Client: My target is a putative beta-lactamase-inhibitor-like PepSY-like domain-containing protein from Brachyspira, possibly just one domain of it: MDILSSNNLPQKARNFIETYFSNYYLFKVTFNSSYSAVFKGGSSINFNTKGEWTSIIGNGNEIPFNIVEKLAEDNLIEKEIIKTIKDKYTSFNIYRIIKRKNKYEIEINNNIIIIDIEGNILKIKNV

My starting binder is an antibody Fv: VH: QVQLVQSGAEVKKPGASVKVSCKAFGYTFTDYLIHWVRQAPGQGLEWVGWIYPPLGATNYAQKFQGRVTMTRDTSISTAYMELSRLRSDDTAVYYCARLSNGDGDLDIWGQGTMVTVSS VL: DIQMTQSPSSVSASVGDRVTIACRASESGDIQVNWYQQRPGKAPQLLIYATDDLESGVPSRFSGSGSGTDFTLTINSLQPEDFATYYCQQFYDGRMTFGGGTKLEIK

Structure prediction before any mutation:
Amino acid sequence: MDILSSNNLPQKARNFIETYFSNYYLFKVTFNSSYSAVFKGGSSINFNTKGEWTSIIGNGNEIPFNIVEKLAEDNLIEKEIIKTIKDKYTSFNIYRIIKRKNKYEIEINNNIIIIDIEGNILKIKNV
Amino acid sequence: QVQLVQSGAEVKKPGASVKVSCKAFGYTFTDYLIHWVRQAPGQGLEWVGWIYPPLGATNYAQKFQGRVTMTRDTSISTAYMELSRLRSDDTAVYYCARLSNGDGDLDIWGQGTMVTVSS
Amino acid sequence: DIQMTQSPSSVSASVGDRVTIACRASESGDIQVNWYQQRPGKAPQLLIYATDDLESGVPSRFSGSGSGTDFTLTINSLQPEDFATYYCQQFYDGRMTFGGGTKLEIK
């Protein structure tokens, strides 16, 4: 694991942080087969080698849903995911979002849901 | 036409070194990690390590630490693996493979390079 | 490093059979398992990624499942081209390991 300066993030990853996490203080960047941006307070974002986000991790903190909605508006997460969450849950807190090629793993309330890119819940498991 | 093309077979004596090349075609070489995986005759797959071409960062399986060196030349889209102080049990096919930008999977494999170590 | 224990080491089966191959991780964690097919004399080819997603061009008779430490590859209605060796693999914290392989033989 290498500790890097923020300059070593791909431009797409830097732009992502500036756009959606501008109120967060970037604490460090590390590289271990992928990039990890860690914020003060412990939240982090992982990016693949192209600078595309692959996970948003609250590390005990809630991920603000308005950020997730903005990602959906900008086609960085499928809108069907947002619709399914809103339809299924009247009240929720999201703590972790892991993006895979054709599905997401979302920690929501006391569960992890596995949901495909079409918005179908494939599995629900307890944290 | 995405592919990885490796250098030809090698025959070496114990104590020598070998350097295998892996040239990338049809994709942006600097966007992906290159892993090296070996397979002794009749045996399973064994991870050797990876290199990240833009930074030159590497990670090696503990078994190979101190004997393997991975390098690259981004100007010719080529990765290299050098294994030193060869032993007969290093006889294997050595593959390079590309790590996808997703789920830790190796989606493109080279054809393999047979390295034979015999006295 | 996370060790992957694959079973059985070999299996004999007939065309049309259903076969299940198991892979067990040495540690519980947030891992995904990938599966490869290797025909004799050829490089491995990716079949399944992220535990249960089929790679493009892979027939739907292949499926993957699992979570925690226990993962499976299932082949429904074996075809002659399916007689090969299969490997599970994980990549966690920058380190990769493979299962020992399962040779699927015709009988």
């Amino acid at each position: 694991m290498d500790i890097l300066s923020s300059n070593n993030l791909p431009q797409k990853a830097r732009n992502f942080i500036e756009t959606y996490f501008s109120n967060y203080y970037l604490f460090k960047v590390t590289f271990n087969s992928s990039y990890s941006a860690v914020f003060k307070g412990g939240s982090s974002i992982n990016f693949n080698t192209k600078g595309e986000w692959t996970s948003i991790i609250g590390n005990g903190n809630e991920i603000p849903f308005n950020i997730v909605e903005k990602l959906a508006e900008d086609n960085l997460i499928e809108k069907e995911i947002i619709k399914t969450i809103k339809d299924k849950y009247t009240s929720f807190n999201i703590y972790r979002i892991i993006k895979r090629k054709n599905k997401y793993e979302i920690e929501i309330n006391n569960n992890i849901i596995i949901i495909d890119i079409e918005g179908n819940i494939l599995k629900i498991k307890n944290v | 036409q995405v592919q990885l093309v490796q250098s030809g077979a090698e025959v070496k004596k114990p104590g020598a070194s070998v350097k295998v090349s892996c040239k990338a075609f049809g994709y942006t070489f600097t966007d992906y990690l290159i892993h090296w995986v070996r397979q002794a005759p009749g045996q399973g797959l064994e991870w050797v390590g990876w290199i990240y071409p833009p930074l030159g960062a590497t990670n090696y399986a503990q078994k190979f630490q101190g004997r393997v060196t991975m390098t690259r030349d981004t100007s010719i889209s080529t990765a290299y693996m050098e294994l030193s102080r060869l032993r007969s049990d290093d006889t294997a096919v050595y593959y390079c493979a590309r790590l996808s930008n997703g789920d830790g999977d190796l989606d493109i494999w080279g054809q393999g390079t047979m390295v034979t170590v015999s006295s | 490093d996370i060790q992957m224990t694959q079973s059985p080491s070999s299996v004999s089966a007939s065309v049309g059979d259903r076969v299940t191959i198991a892979c067990r991780a040495s540690e519980s964690g947030d891992i995904q398992v990938n599966w490869y097919q290797q025909r004799p004399g050829k490089a491995p080819q990716l079949l399944i990624y992220a535990t249960d997603d089929l790679e493009s061009g892979v027939p739907s008779r292949f499926s993957g499942s699992g979570s925690g430490t226990d993962f499976t590859l299932t082949i429904n209605s074996l075809q002659p081209e399916d007689f090969a060796t299969y490997y599970c693999q994980q990549f966690y914290d920058g380190r990769m390991t493979f299962g020992g392989g399962t040779k699927l033989e015709i009988k």

Where do they meet?

Consultant: Nothing here comes from an assay; structures and binding effects alike are predictions. Numbering is sequential along each chain. Antibody residues are marked heavy or light, and the rest are the target's.

Heavy L33, W50, Y52 and A57 cover a patch formed by the strand aromatics F31 and Y35 and the loop residues N32 and S33. Heavy D31, Y32 and N101 meet the loop carrying N48, T49 and K50. On a basic stretch, heavy D103 pairs with R100, and light D52 and D53 with K103.

Client: Should heavy A57L be considered a gain-of-binding mutant?

Consultant: Yes, it is predicted to gain binding. Alanine at this CDR-H2 position touches only F31, while leucine also reaches D2, plausibly burying more of the strand surface. A salt bridge also appears between light D30 and R96. The substitution joins the parent sequence.

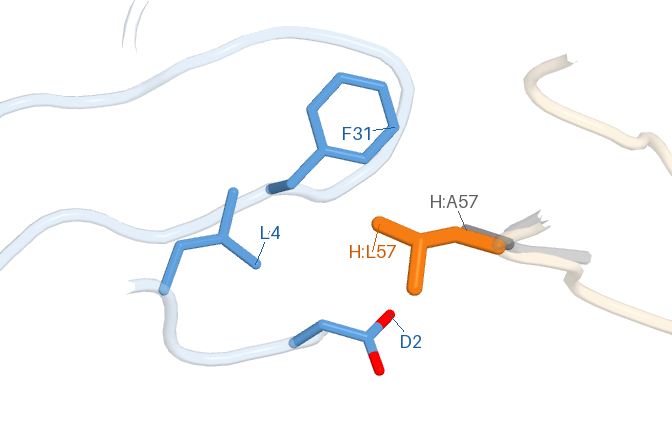
Heavy A57L, with the old side chain in gray, the new one in orange and target D2, L4 and F31 in blue. Here and below, any dashes link polar atoms that lie close in one sampled model; the discussion ignores those that don't recur across predictions.

Client: Does heavy D31I with light D52T sacrifice binding strength?

Consultant: No, predicted strength is preserved. In CDR-H1, isoleucine keeps the backbone hydrogen bond to T49 and still rests against K50. In CDR-L2, threonine trades the K103 salt bridge for a hydrogen bond. Without a gain, the parent sequence stays as it is.

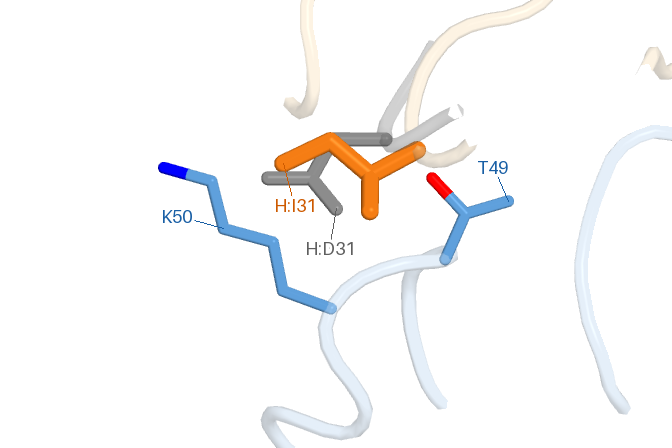
Heavy D31I beside target T49 and K50.

Client: How's binding affected by heavy N101G?

Consultant: It isn't, really, in the predictions. This CDR-H3 asparagine lies against N48 and hydrogen-bonds to T49, whereas glycine makes no lasting contact. Heavy D103's packing against R100 and light A50's backbone bond to K103 also go, at no apparent net cost. The parent sequence is unchanged.

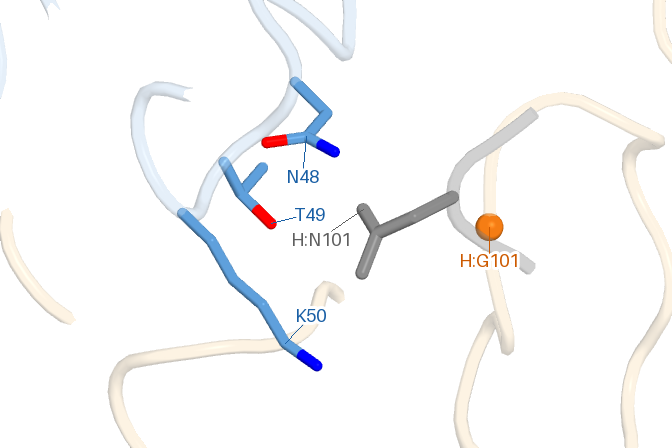
Heavy N101G with target N48, T49 and K50.

Client: Would the light D52W mutant hurt the binder's grip?

Consultant: No, binding is expected to hold steady. Tryptophan lies against K103 in place of the salt bridge, so packing may compensate for the lost charge pair. The light D30 bridge to R96, the light A50 bond to K103 and heavy D103's packing against R100 also drop out. It is not carried forward.

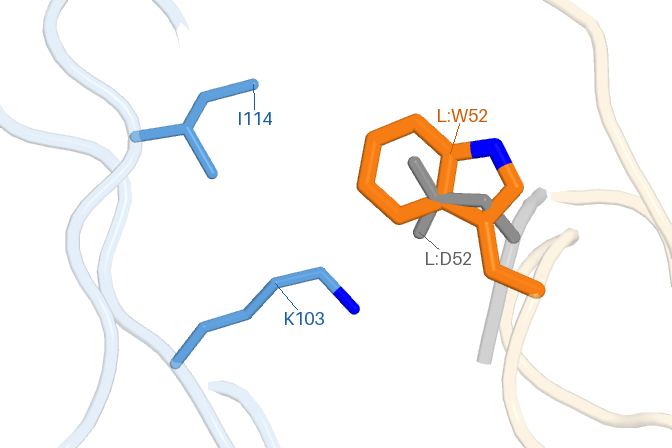
Light D52W with target K103 and I114.

Client: Assess whether heavy D103E damages binding.

Consultant: It doesn't; modelled binding is stable. The longer acid in CDR-H3 gives up the packing and salt bridge with R100 but keeps the hydrogen bond to the K101 backbone. Light Y49 gains a hydrogen bond to K101. The parent sequence retains aspartate.

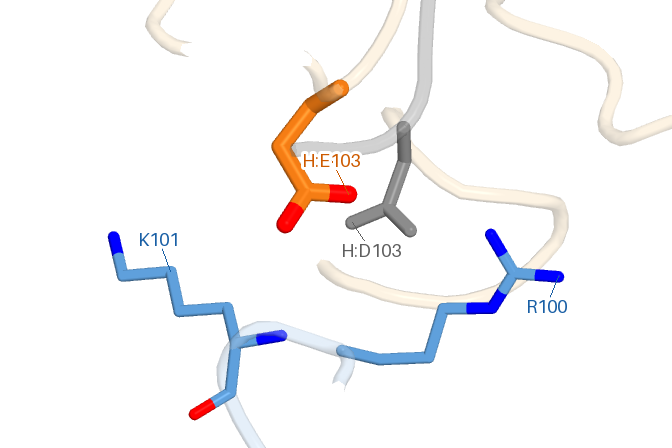
Heavy D103E beside target R100 and K101.

Client: Does heavy P54K count as a gain-of-binding substitution?

Consultant: Yes, computed binding improves. Proline at this CDR-H2 position has no stable contact, and lysine only grazes Y35 and T49, too little to explain the gain. Replacing proline might let the loop settle more comfortably. Heavy K54 enters the parent sequence.

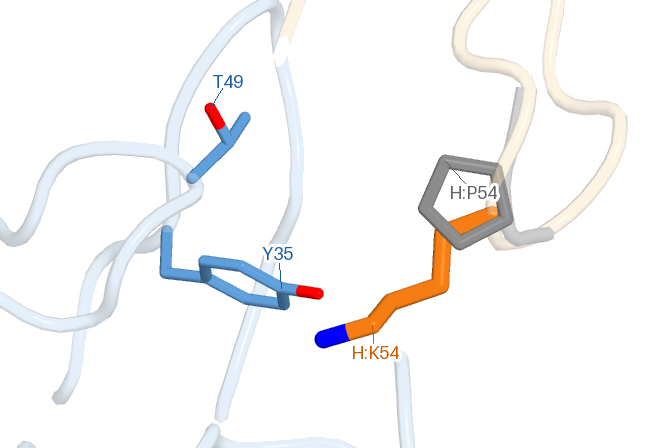
Heavy P54K with target Y35 and T49.

Client: On that background, does heavy D103E sacrifice strength?

Consultant: No, strength is again predicted to be preserved. Glutamate still lets go of R100 and holds the K101 backbone. Light D30 switches its salt bridge from R96 to R100, while hydrogen bonds from light Q32 to E105 and light A50 to K103 disappear. The substitution is left out.

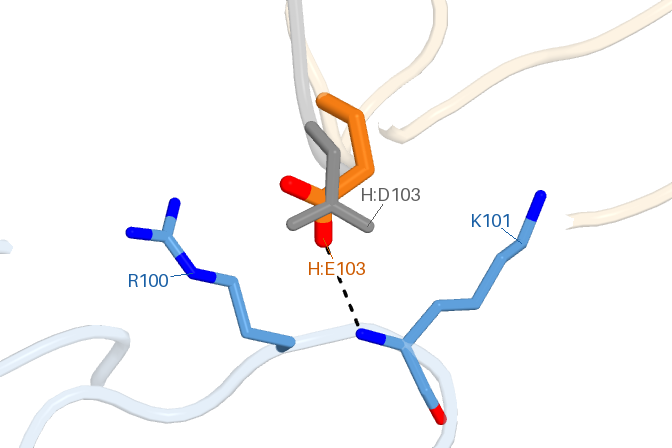
Heavy D103E with target R100 and K101.

Client: How's binding affected by heavy D31S together with heavy D103G?

Consultant: Negatively, by prediction. Serine keeps the T49 and K50 contacts, but glycine loses both R100 and K101. Light-chain links to R96, E105 and K103 go too, although heavy L55 gains contact with Y35. Those links also vanish harmlessly in the previous mutant, so I suspect the glycine, through lost contact or added flexibility. Neither substitution is tested alone, and neither is kept.

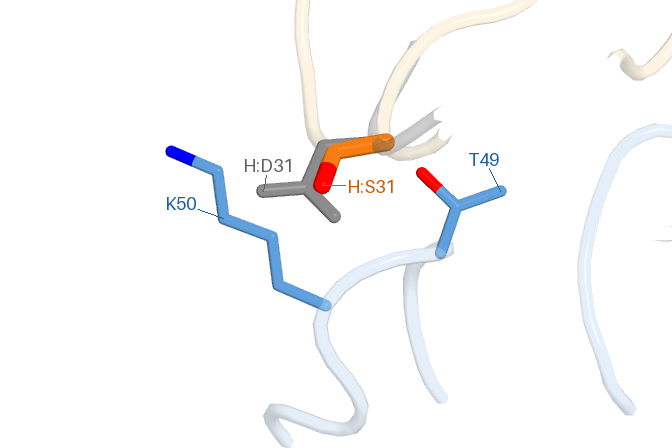
Heavy D31S beside target T49 and K50.

Client: Would heavy L99D plus heavy N101G hurt the grip?

Consultant: No, the pair is predicted to improve it. Neither leucine nor aspartate at heavy 99 makes a lasting target contact. At heavy 101, asparagine's contacts with N48 and T49 give way to a backbone-to-backbone hydrogen bond with T49. Heavy L33 now reaches F31 and T49, and heavy Y52 bonds to the T49 backbone. In exchange, heavy Y32 loses its hydrogen bond to K50, and heavy D103 its hold on R100.

Glycine alone is neutral on the earlier background, so the two substitutions may reshape CDR-H3 together for a closer fit around T49. Both join the parent sequence.

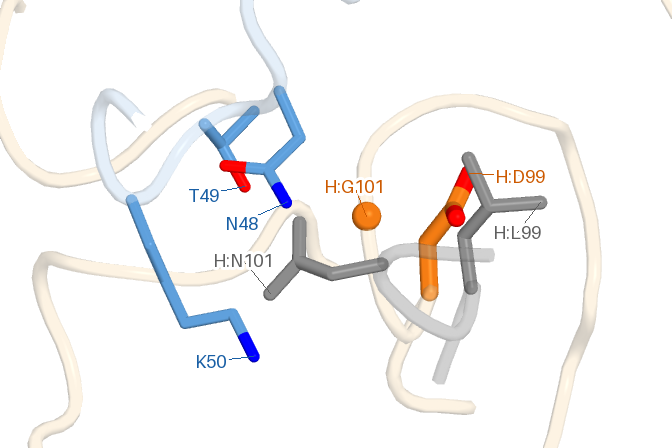
Heavy N101G and heavy L99D with target N48, T49 and K50.

Client: Assess whether heavy N59L damages binding.

Consultant: It doesn't; computed binding is stable. Asparagine and leucine both merely brush N32 from CDR-H2, so extra hydrophobicity probably has little to act on. The parent sequence stands.

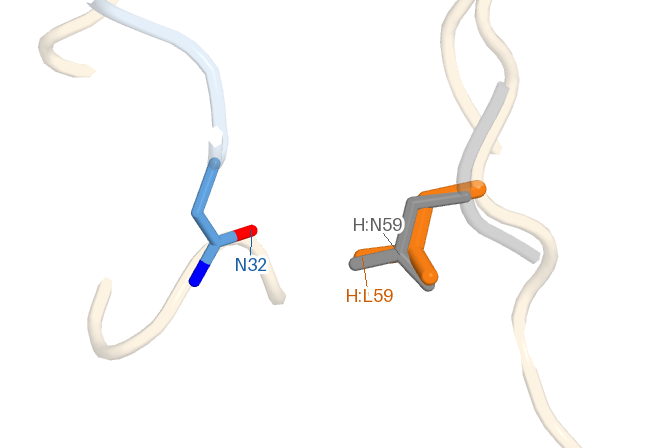
Heavy N59L beside target N32.

Client: Should heavy Y32H be considered a gain-of-binding mutant?

Consultant: No, its predicted effect is neutral. The CDR-H1 tyrosine rests against K50, while the smaller histidine only skims T49 and K50. A new contact between heavy L55 and the helix residue N8 may offset that. Tyrosine stays.

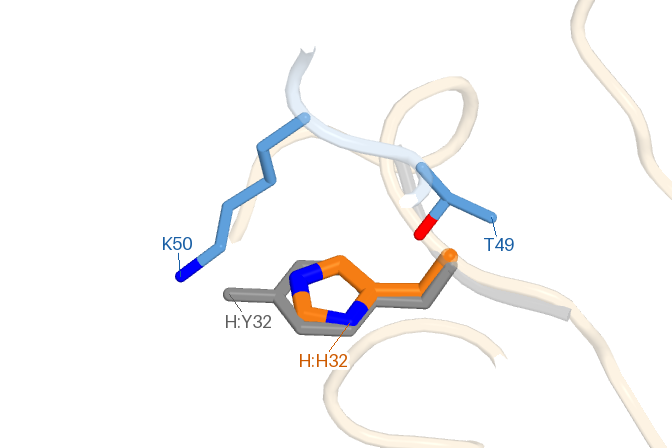
Heavy Y32H with target T49 and K50.

Client: Does heavy D31G with light D52L sacrifice binding strength?

Consultant: Yes, a great deal of predicted strength is lost. Glycine keeps the backbone bond to T49 but has no side chain to lay against K50. Leucine gives up the K103 salt bridge and hardly reaches that lysine. Heavy L33 also loses T49, while heavy L55 picks up N8.

The tolerated substitutions at these positions maintain real contact with the lysines, so loosening both at once may be the problem. The blame can't be divided, and the parent sequence takes neither.

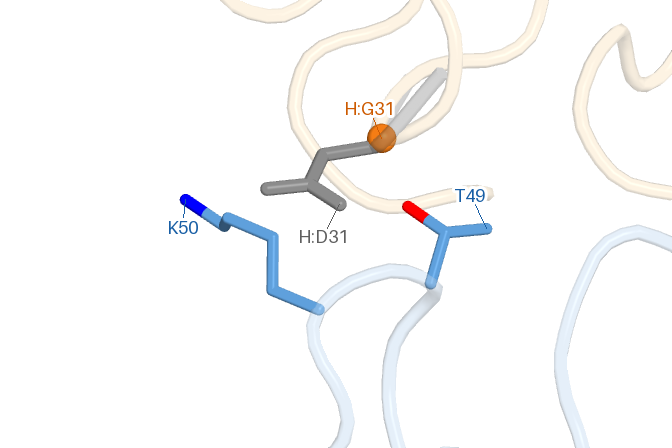
Heavy D31G beside target T49 and K50.

Client: How's binding affected by light F91H?

Consultant: Hardly at all, as modelled. Phenylalanine in CDR-L3 sits against S33, and the more polar histidine makes only glancing contact. It isn't adopted.

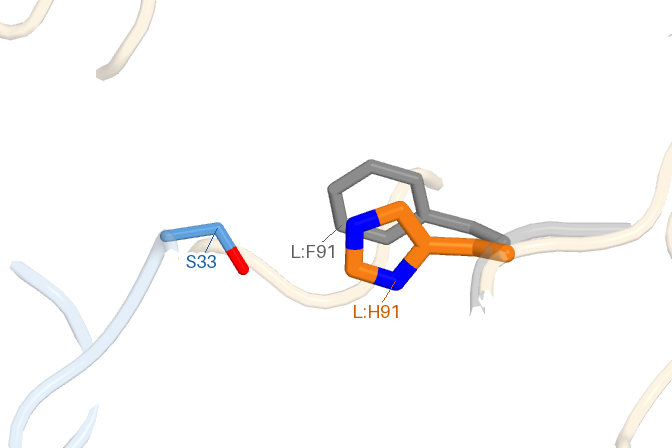
Light F91H beside target S33.

Client: Would light F91L hurt the grip?

Consultant: No, binding is expected to hold steady. Leucine also loosens the S33 contact, which suggests that neither close packing nor an aromatic ring is essential here. The parent sequence keeps phenylalanine.

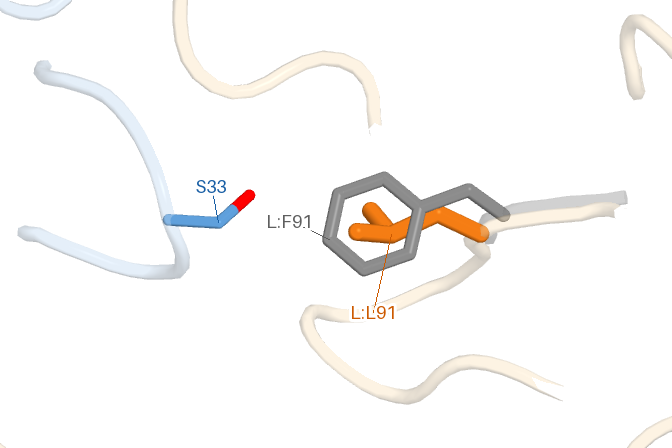
Light F91L with target S33.

Client: Assess whether heavy D31E damages binding.

Consultant: It doesn't; predicted binding is stable. Glutamate preserves the charge, the backbone bond to T49 and the packing against K50, and its extra length adds no contact. Aspartate remains.

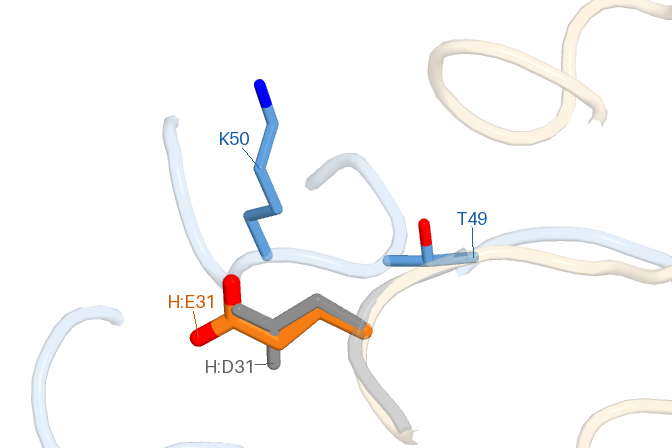
Heavy D31E with target T49 and K50.

Client: Which design comes out best overall?

Consultant: The one carrying heavy P54K, A57L, L99D and N101G. It is predicted to be far better than the start, with a confidently modelled interface: VH: QVQLVQSGAEVKKPGASVKVSCKAFGYTFTDYLIHWVRQAPGQGLEWVGWIYPKLGLTNYAQKFQGRVTMTRDTSISTAYMELSRLRSDDTAVYYCARDSGGDGDLDIWGQGTMVTVSS VL: DIQMTQSPSSVSASVGDRVTIACRASESGDIQVNWYQQRPGKAPQLLIYATDDLESGVPSRFSGSGSGTDFTLTINSLQPEDFATYYCQQFYDGRMTFGGGTKLEIK

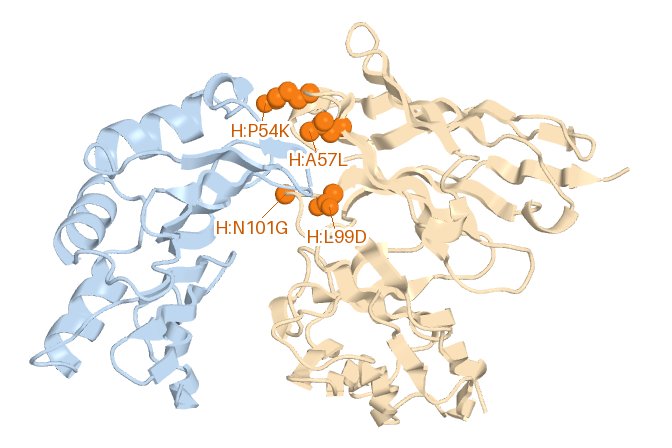
The whole final complex, with the target in pale blue, the binder in pale orange and side chains that differ from the start as orange spheres.

Client: So what does this target want from a binder?

Consultant: The predictions favor hydrophobic and aromatic cover over F31, S33 and Y35, supplied by heavy L33, W50, Y52 and L57, with lysine preferred to proline at heavy 54. They also favor a close backbone fit to T49, seen when heavy G101 comes with heavy D99. Light D93 hydrogen-bonds to N32, and light Q32 and Y49 lie against R100 and K101, though none of those three is varied.

At K50 and K103, contact seems to matter more than charge. Heavy 31 accepts aspartate, glutamate or isoleucine, and light 52 accepts aspartate, threonine or tryptophan, with light D53 alongside. Heavy 32, heavy 59 and light 91 tolerate the substitutions tried without benefiting.

The predictions argue against loosening both lysine contacts together, and against pairing glycine at heavy 103 with serine at heavy 31. They favor glycine where the backbone gains a hydrogen bond, and otherwise side chains that keep touching the target.